Q: What is the target, and where does the binder sit?

A: It is a methylated-DNA--protein-cysteine methyltransferase from Bacillota, a DNA repair protein. The site for the 67-residue helical minibinder consists mainly of helices and neighboring loops. All structures and binding changes described here are computational predictions, not observations.

Q: The target sequence is: MIEYAFYDFEFGILEIGYTNTAVVLLKPVEKIDADNKPSALSDLAFEQVCEYLKGHRKTFDFPYELHGTDFQKKVWDALRRIPYGETRTYKEIAGAVGNPKASRAVGMANNKNPLIIVVPCHRVIGANGNLVGYAGGLDMKKALLELERKEVW

The starting binder is: MTEEEIAEYFRETAKEGFSKDAARLFLELADEDEESEEFWIELFKSFSEENQDIIMEVASEIYSEDQ

Computed backbone of the complex, before any changes:
């Protein structure tokens, strides 16, 4: 059973979906569309997101689970390996998952990311540096990349 | 085919609902077009969640076949 909590944040409303053991959804939404049920787990996840947005956190340690197709999970796994403050191209991720021709399908899987920020889909860019296909919108992607650039040593 | 022709074709496909054969064609055409990441990703985003899910399911089938 999935419960939902909603929090105001810099980019609008953040929806956090969770089970009794793990966060399973973290995405911006335009409106509150379910019962708002904050819990210790959803509050912890939101606190860590806020710390990240302030530049005070680079990694996340609340429990979460990624649900999707095998291909999606391979892509999201590769995204999690991109270090804070770095970027990769869609082509580089396609190579990392063993399917070097599949950069557009990687982009599609990237767009279906269930846990923004935690799975760093904002760190993937087009071959010529173009920002494409971010689930939270391109303004948010630009902001997250600039945040991380300022905090890199 | 031009990008406009591709987009119109798959928008019509999306109205009817993607079959697995249509999703395979979509992914194969996308794989052959090395320079148009933005076009393919934005077109995919325009489809319903149901259509997107079929495409991702077929992607998993295609990209697991060579394992």
């Amino acid at each position: 059973m999935i419960e939902y909590a909603f929090y105001d944040f810099e980019f609008g409303i953040l929806e956090i979906g969770y089970t009794n053991t793990a966060v399973v959804l973290l995405k911006p939404v335009e409106k509150i569309d379910a019962d708002n049920k904050p819990s210790a787990l959803s509050d912890l996840a939101f606190e860590q997101v806020c710390e990240y947005l302030k530049g005070h956190r680079k990694t996340f340690d609340f429990p979460y689970e990624l649900h999707g197709t095998d291909f999606q999970k391979k892509v999201w796994d590769a995204l999690r390996r991109i270090p804070y403050g770095e970027t990769r191209t869609y082509k580089e991720i396609a190579g990392a998952v063993g399917n070097p021709k599949a950069s557009r399908a990687v982009g599609m899987a990237n767009n279906k990311n269930p846990l923004i920020i935690v799975v760093p889909c904002h760190r993937v860019i087009g071959a010529n540096g173009n920002l494409v296909g971010y689930a939270g919108g391109l303004d948010m992607k630009k902001a997250l990349l600039e945040l991380e650039r300022k905090e890199v040593w | 085919m031009t990008e406009e022709e591709i987009a119109e074709y798959f928008r019509e496909t999306a109205k009817e609902g993607f079959s697995k054969d249509a999703a395979r064609l979509f992914l194969e055409l996308a794989d052959e077009d090395e320079e148009s990441e933005e076009f393919w990703i934005e077109l995919f985003k325009s489809f319903s969640e149901e259509n997107q899910d079929i495409i991702m399911e077929v992607a998993s089938e295609i990209y697991s076949e060579d394992q």

How do they meet?

A: Binder helix 2 and the following loop hold target Arg104 through their backbone. Helix 3 lies against target Tyr90 and Val132, helix 4 reaches target Phe71 and Lys112, and all these helices touch target Met108.

Q: With that design as the current lead, what does E34G/E38Y do?

A: Binder Glu34 hydrogen-bonds through its backbone to target Arg104, and Glu38 rests on target Val132. The mutant is computed to be neutral. Tyr38 keeps the Val132 contact while Gly34 only grazes Arg104, suggesting that neither glutamate is essential.

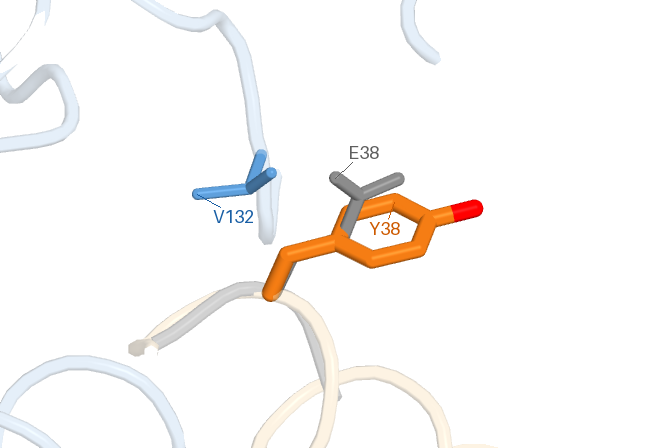
E38Y beside target Val132, with the old side chain gray, the new one orange and the target blue. Throughout, dashed lines are the polar contacts of just the one model drawn; a bond that most other predictions lack is treated as absent in the text.

Q: What about K45R/D53K/Q67I?

A: Binder Lys45 touches target Asn111, Asp53 forms a salt bridge with target Lys112, and Gln67 has no lasting partner. This mutant is inferior by the score. Arg45 adds a hydrogen bond to the target Tyr134 backbone and Ile67 brushes target Lys74, but the salt bridge disappears. A positive charge near Lys112 may be the liability.

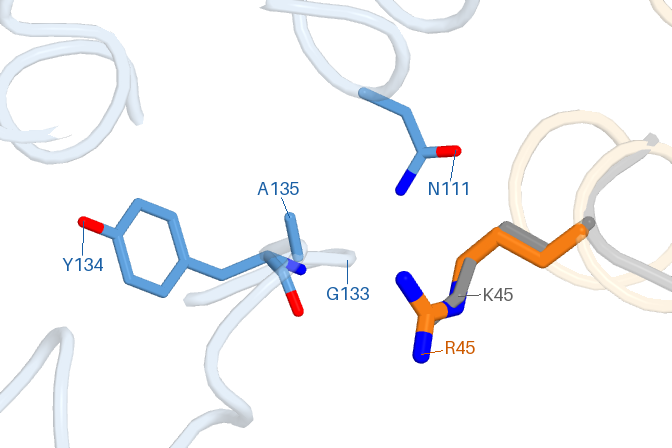
K45R with target Asn111, Gly133, Tyr134 and Ala135.

Q: And D31L/M56I/A59L?

A: The binder's Asp31 backbone bonds to target Arg104, Met56 lies against target Gln72, Met108 and Ala109, and Ala59 meets target Phe71. The combination is computed to be strongly unfavorable. Both leucines reach target Ala105, but Ile56 trades Ala109 for target Lys112, and binder Ser60 loses its bond to Phe71. Branching at 56 or bulk at 59 may unseat helix 4.

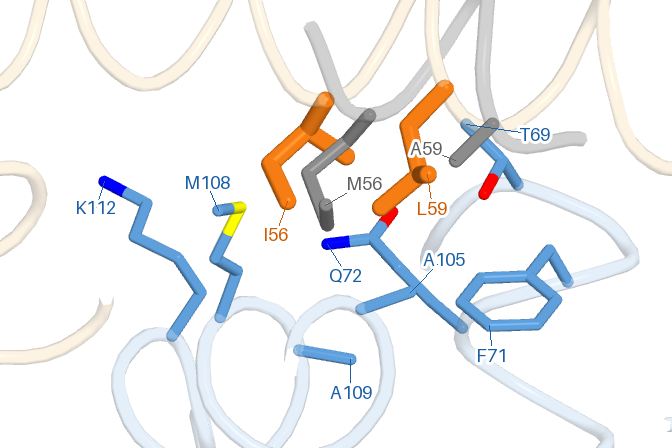
M56I/A59L among target Phe71, Gln72, Ala105, Met108, Ala109 and Lys112.

Q: How does E37F/K45Q fare?

A: Binder Glu37 touches target Tyr90 and Arg104 and bonds to the target Ala127 backbone, while Lys45 meets target Asn111. By the score, it is a tie. Phe37 spreads over target Tyr90, Ser103, Arg104 and Val132, perhaps offsetting the lost bond, and Gln45 retains Asn111.

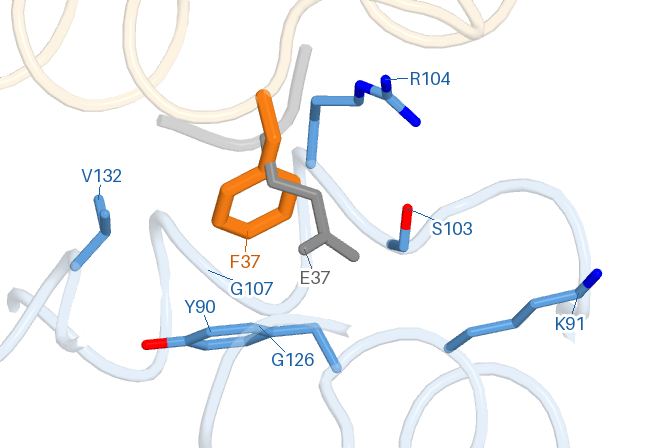
E37F with target Tyr90, Ser103, Arg104 and Val132.

Q: What happens with F26L/E38Q?

A: Binder Phe26 leans on target Met108, and Glu38 on target Val132. The pair is computed to be neutral. Both new residues keep those partners, so neither the ring nor the charge seems required.

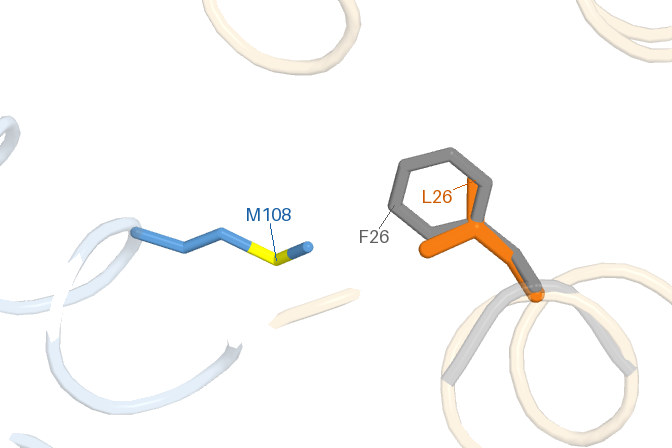
F26L beside target Met108.

Q: And with L27F/D31T/D33E?

A: Binder Leu27 contacts target Met108, while Asp31 and Asp33 offer their backbones to target Arg104. The mutant scores level with the current lead. Phe27 adds target Ala105, though binder Asp53 loses its salt bridge. The bonds to Arg104 persist, probably because they come from the main chain.

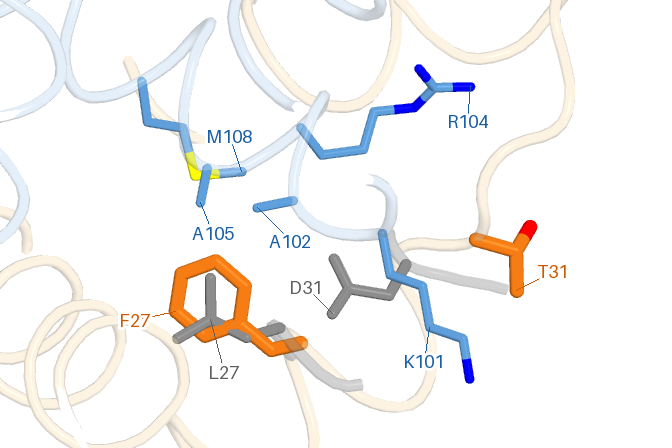
L27F/D31T near target Arg104, Ala105 and Met108.

Q: What does E3N/I41L do?

A: Binder Glu3 has no regular target contact, and Ile41 sits against target Tyr90, Gly107 and Val132. The computed effect is neutral. Asn3 stays unengaged, and Leu41 meets target Asn111 and Val132, apparently an even exchange of packing.

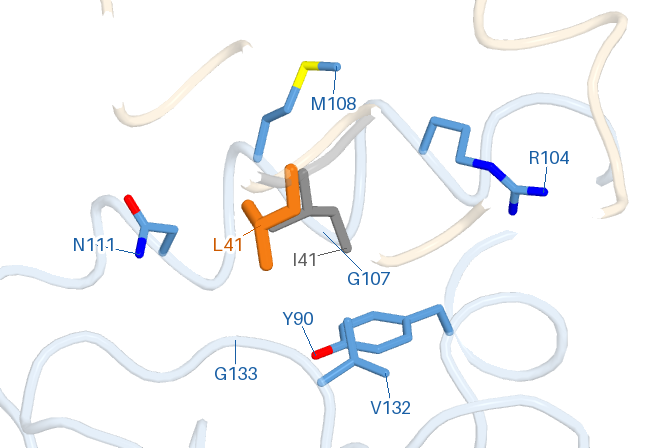
I41L among target Tyr90, Gly107, Asn111 and Val132.

Q: How about E34Q/F44M/Y63L?

A: The binder's Glu34 backbone bonds to target Arg104, Phe44 covers target Met108 and Lys112, and Tyr63 touches target Phe71, Asn99, Ala102 and Ala105. The mutant is far inferior by the score. Gln34 keeps its bond, but Met44 loses Lys112, and Leu63 leaves the alanines for target Lys74 and Gly98. Either aromatic replacement could be responsible.

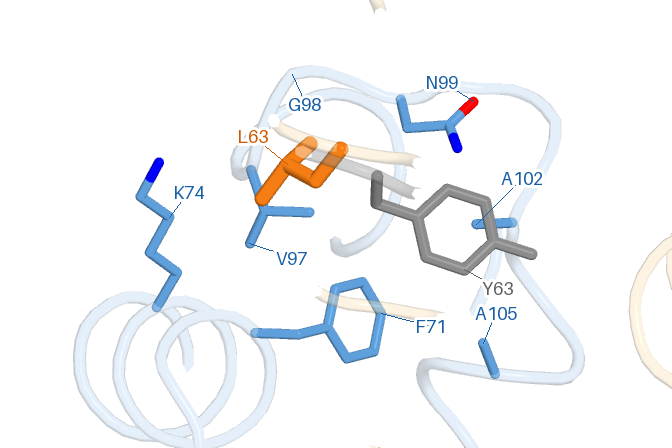
Y63L with target Phe71, Lys74, Asn99, Ala102 and Ala105.

Q: What comes of L25E/M56F?

A: Binder Leu25 lacks a stable target partner, while Met56 fits against target Gln72, Met108 and Ala109. These replacements are computed to be unfavorable. Glu25 remains unengaged, and Phe56 adds target Thr69, Phe71 and Lys112, yet binder Asp53 loses its salt bridge and binder Glu37 its hydrogen bond. The rigid ring may gain contact by displacing the rest of the binder.

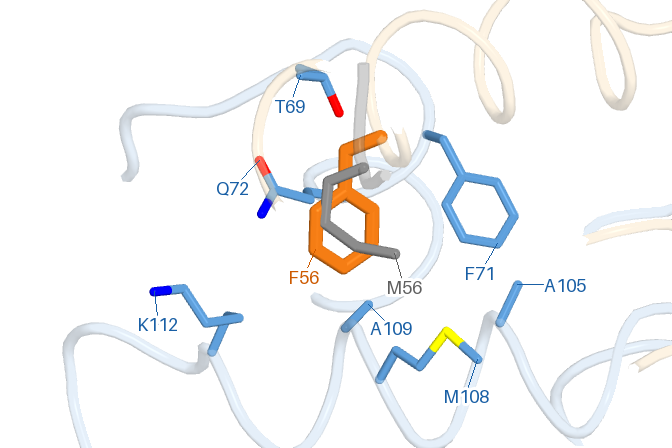
M56F among target Thr69, Phe71, Gln72, Met108, Ala109 and Lys112.

Q: And D31E/I41L/Y63A?

A: Binder Asp31 bonds to target Arg104 only through its backbone. Ile41 touches target Tyr90, Gly107 and Val132, and Tyr63 covers the patch around target Phe71 and Asn99. Superior by the score, this mutant becomes the current lead.

Glu31 now hydrogen-bonds to the backbone of target Ser103, Arg104 and Ala105. Leu41 meets target Met108, Asn111, Val132 and Gly133, while Ala63 keeps Phe71 and bonds through its backbone to Asn99. Binder Asp53 loses its salt bridge. The longer glutamate plausibly caps the start of a target helix, where exposed amides welcome a negative charge, though its contribution is not isolated.

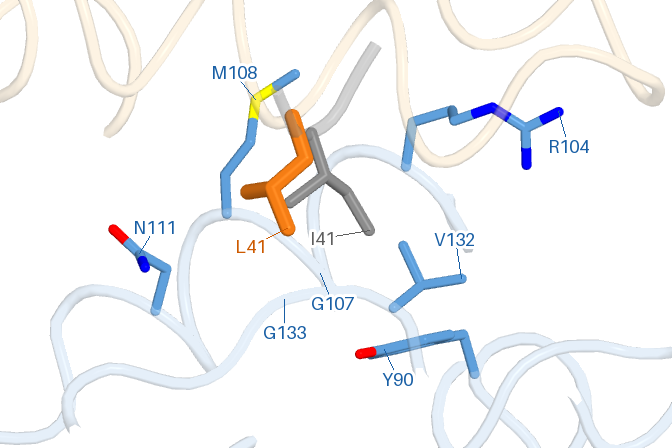
I41L with target Tyr90, Met108, Asn111, Val132 and Gly133.

Q: From there, what does S60N/S64K do?

A: Binder Ser60 bonds to the target Phe71 backbone, and Ser64 has no consistent contact. The pair is computed to be favorable and joins the current lead. Asn60 bonds to the backbones of target Asp70 and Phe71 and nestles against target Thr69 and Phe71. Lys64 merely skims Asp70, and binder Asp53 regains its salt bridge. The amide's longer reach may explain the gain.

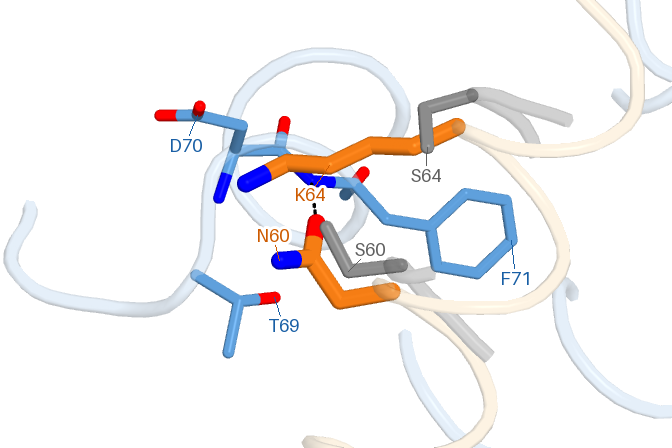
S60N/S64K beside target Thr69, Asp70 and Phe71.

Q: What about D33E/L41M/M56A?

A: The binder's Asp33 backbone bonds to target Arg104, Leu41 touches target Asn111, Val132 and Gly133, and Met56 spans target Phe71, Gln72, Met108 and Ala109. By the score, the mutant is inferior. Glu33 keeps its bond and Met41 swaps Gly133 for target Gly107, but Ala56 hardly reaches the target, probably leaving a gap.

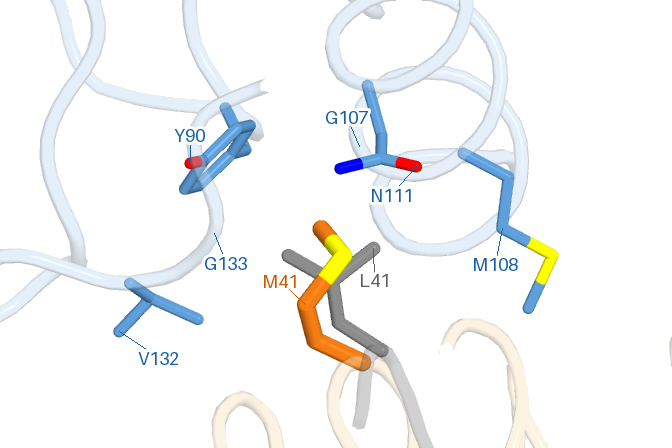
L41M among target Gly107, Asn111, Val132 and Gly133.

Q: How does E31T/E37D fare?

A: Binder Glu31 bonds to the target backbone from Ser103 to Ala105, and Glu37 to that of target Ala127. The change is computed to be highly unfavorable. Those bonds vanish, although Asp37 forms a salt bridge with target Arg104. Both new side chains seem too short to reach the backbone sites.

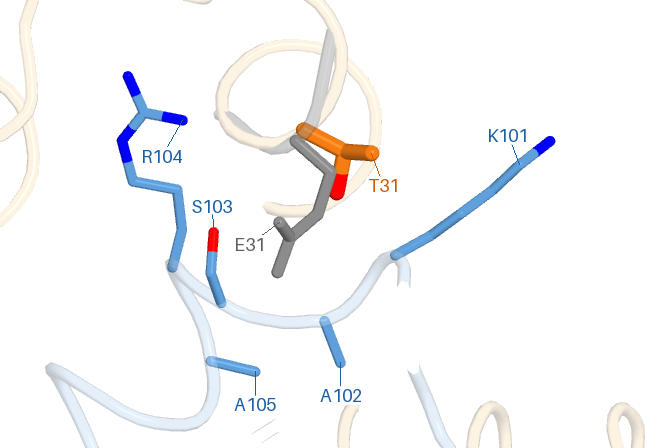
E31T near target Lys101, Ser103, Arg104 and Ala105.

Q: And E37L/A63K?

A: Besides bonding to target Ala127, binder Glu37 touches target Arg104 and Gly126, while Ala63 meets target Phe71. This mutant is markedly inferior by the score. Leu37 contacts target Tyr90, Arg104 and Val132 without the bond, Lys63 adds target Asn99, and binder Leu41 and Lys45 leave target Asn111. Since Phe37 is tolerated in the starting design, the lost bond alone is a doubtful explanation; shifted packing or the lysine may matter.

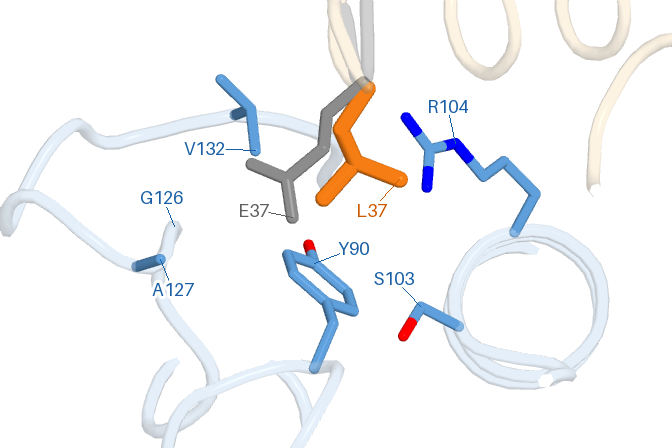
E37L with target Tyr90, Arg104, Ala127 and Val132.

Q: What happens with N51D/N60D?

A: Binder Asn51 has no lasting contact, and Asn60 bonds to the target backbone at Asp70 and Phe71. The score is essentially unchanged. Asp51 stays unengaged, and Asp60 preserves the bonds, which may be why its like charge near Asp70 is tolerated.

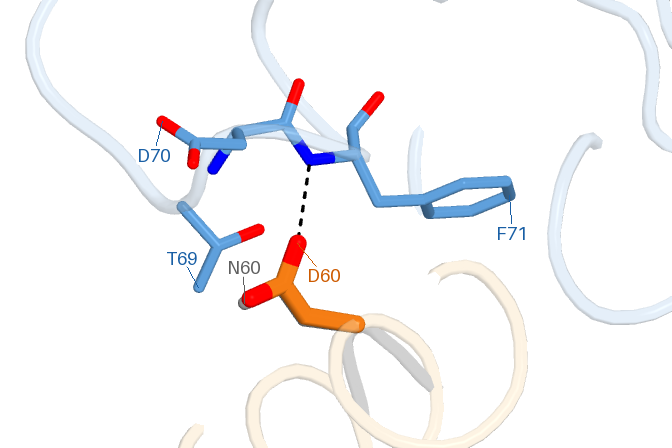
N60D beside target Thr69, Asp70 and Phe71.

Q: How about F26Y/E31A?

A: Binder Phe26 rests on target Met108, and Glu31 holds the backbone around target Arg104. The mutant is computed to be unfavorable. Tyr26 retains Met108, but Ala31 only brushes target Lys101 and Arg104, and binder Ala30 loses its bond to Arg104. The missing carboxylate is the likelier cause.

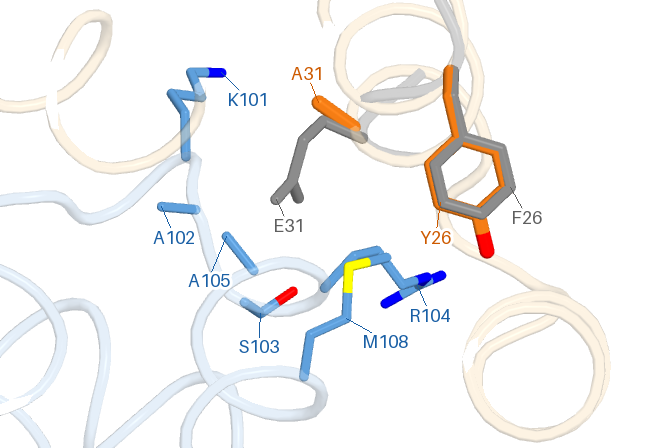
F26Y/E31A with target Ser103, Arg104, Ala105 and Met108.

Q: What does Y9R/E32A/D66N do?

A: Binder Tyr9 and Glu32 have no settled target partners, and Asp66 just grazes target Asn99. The replacements are computed to be neutral. Contacts stay as they are, as expected for peripheral positions.

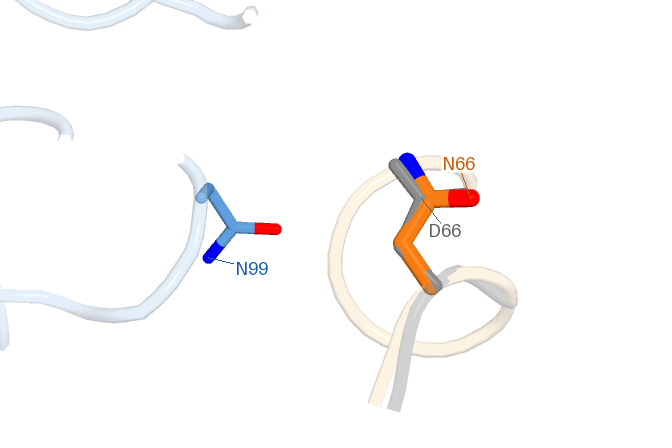
D66N near target Asn99.

Q: And E31K/F44A?

A: Binder Glu31 bonds to the backbone of target Ser103 through Ala105, and Phe44 lies across target Met108 and Lys112. The mutant is far inferior by the score. No reliable binding arrangement is predicted, so its contacts cannot be described. Reversing the charge and removing the ring may each take away an anchor.

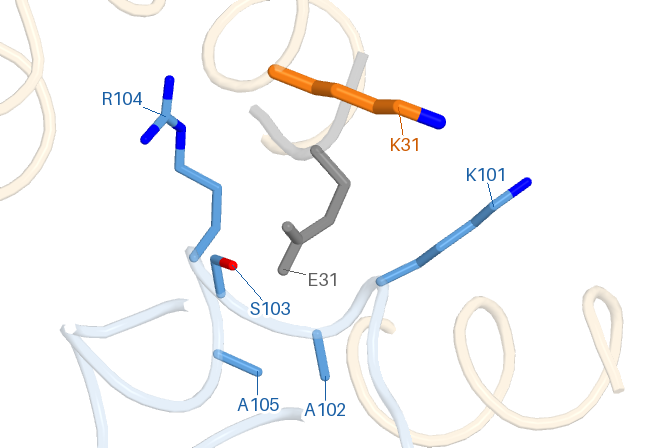
E31K with target Ala102, Ser103, Arg104 and Ala105.

Q: Which design is best overall?

A: The one carrying D31E/I41L/S60N/Y63A/S64K, which is far superior to the start by the score and has a confidently predicted interface. Its sequence is: MTEEEIAEYFRETAKEGFSKDAARLFLELAEEDEESEEFWLELFKSFSEENQDIIMEVANEIAKEDQ

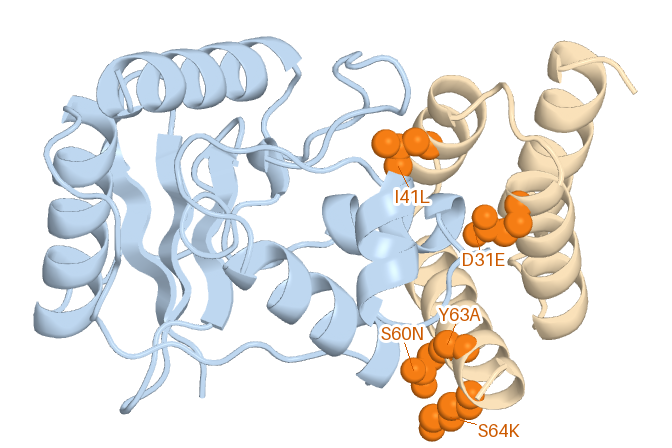
The final complex, with the target pale blue, the binder pale orange and the replaced side chains as orange spheres.

Q: What does this target want from a binder?

A: The predictions favor polar side chains that reach its exposed backbone: glutamate at binder position 31 for target Ser103 to Ala105, glutamate at 37 for target Ala127, and asparagine or aspartate at 60 for target Asp70 and Phe71. They also favor hydrophobic cover around target Met108, from binder Phe44, a flexible Met56 and the more permissive positions 26 and 27. Leucine or isoleucine suits binder position 41, alanine suffices at 63, and the backbone around binder positions 30 to 34 should stay available to target Arg104.

They argue against short or positive replacements for binder Glu31, smaller residues at 44, lysine at 53, and tiny, branched or aromatic residues at 56. Aspartate or leucine at 37 and leucine or lysine at 63 are also suspect. Each warning is an inference from mutants carrying several replacements.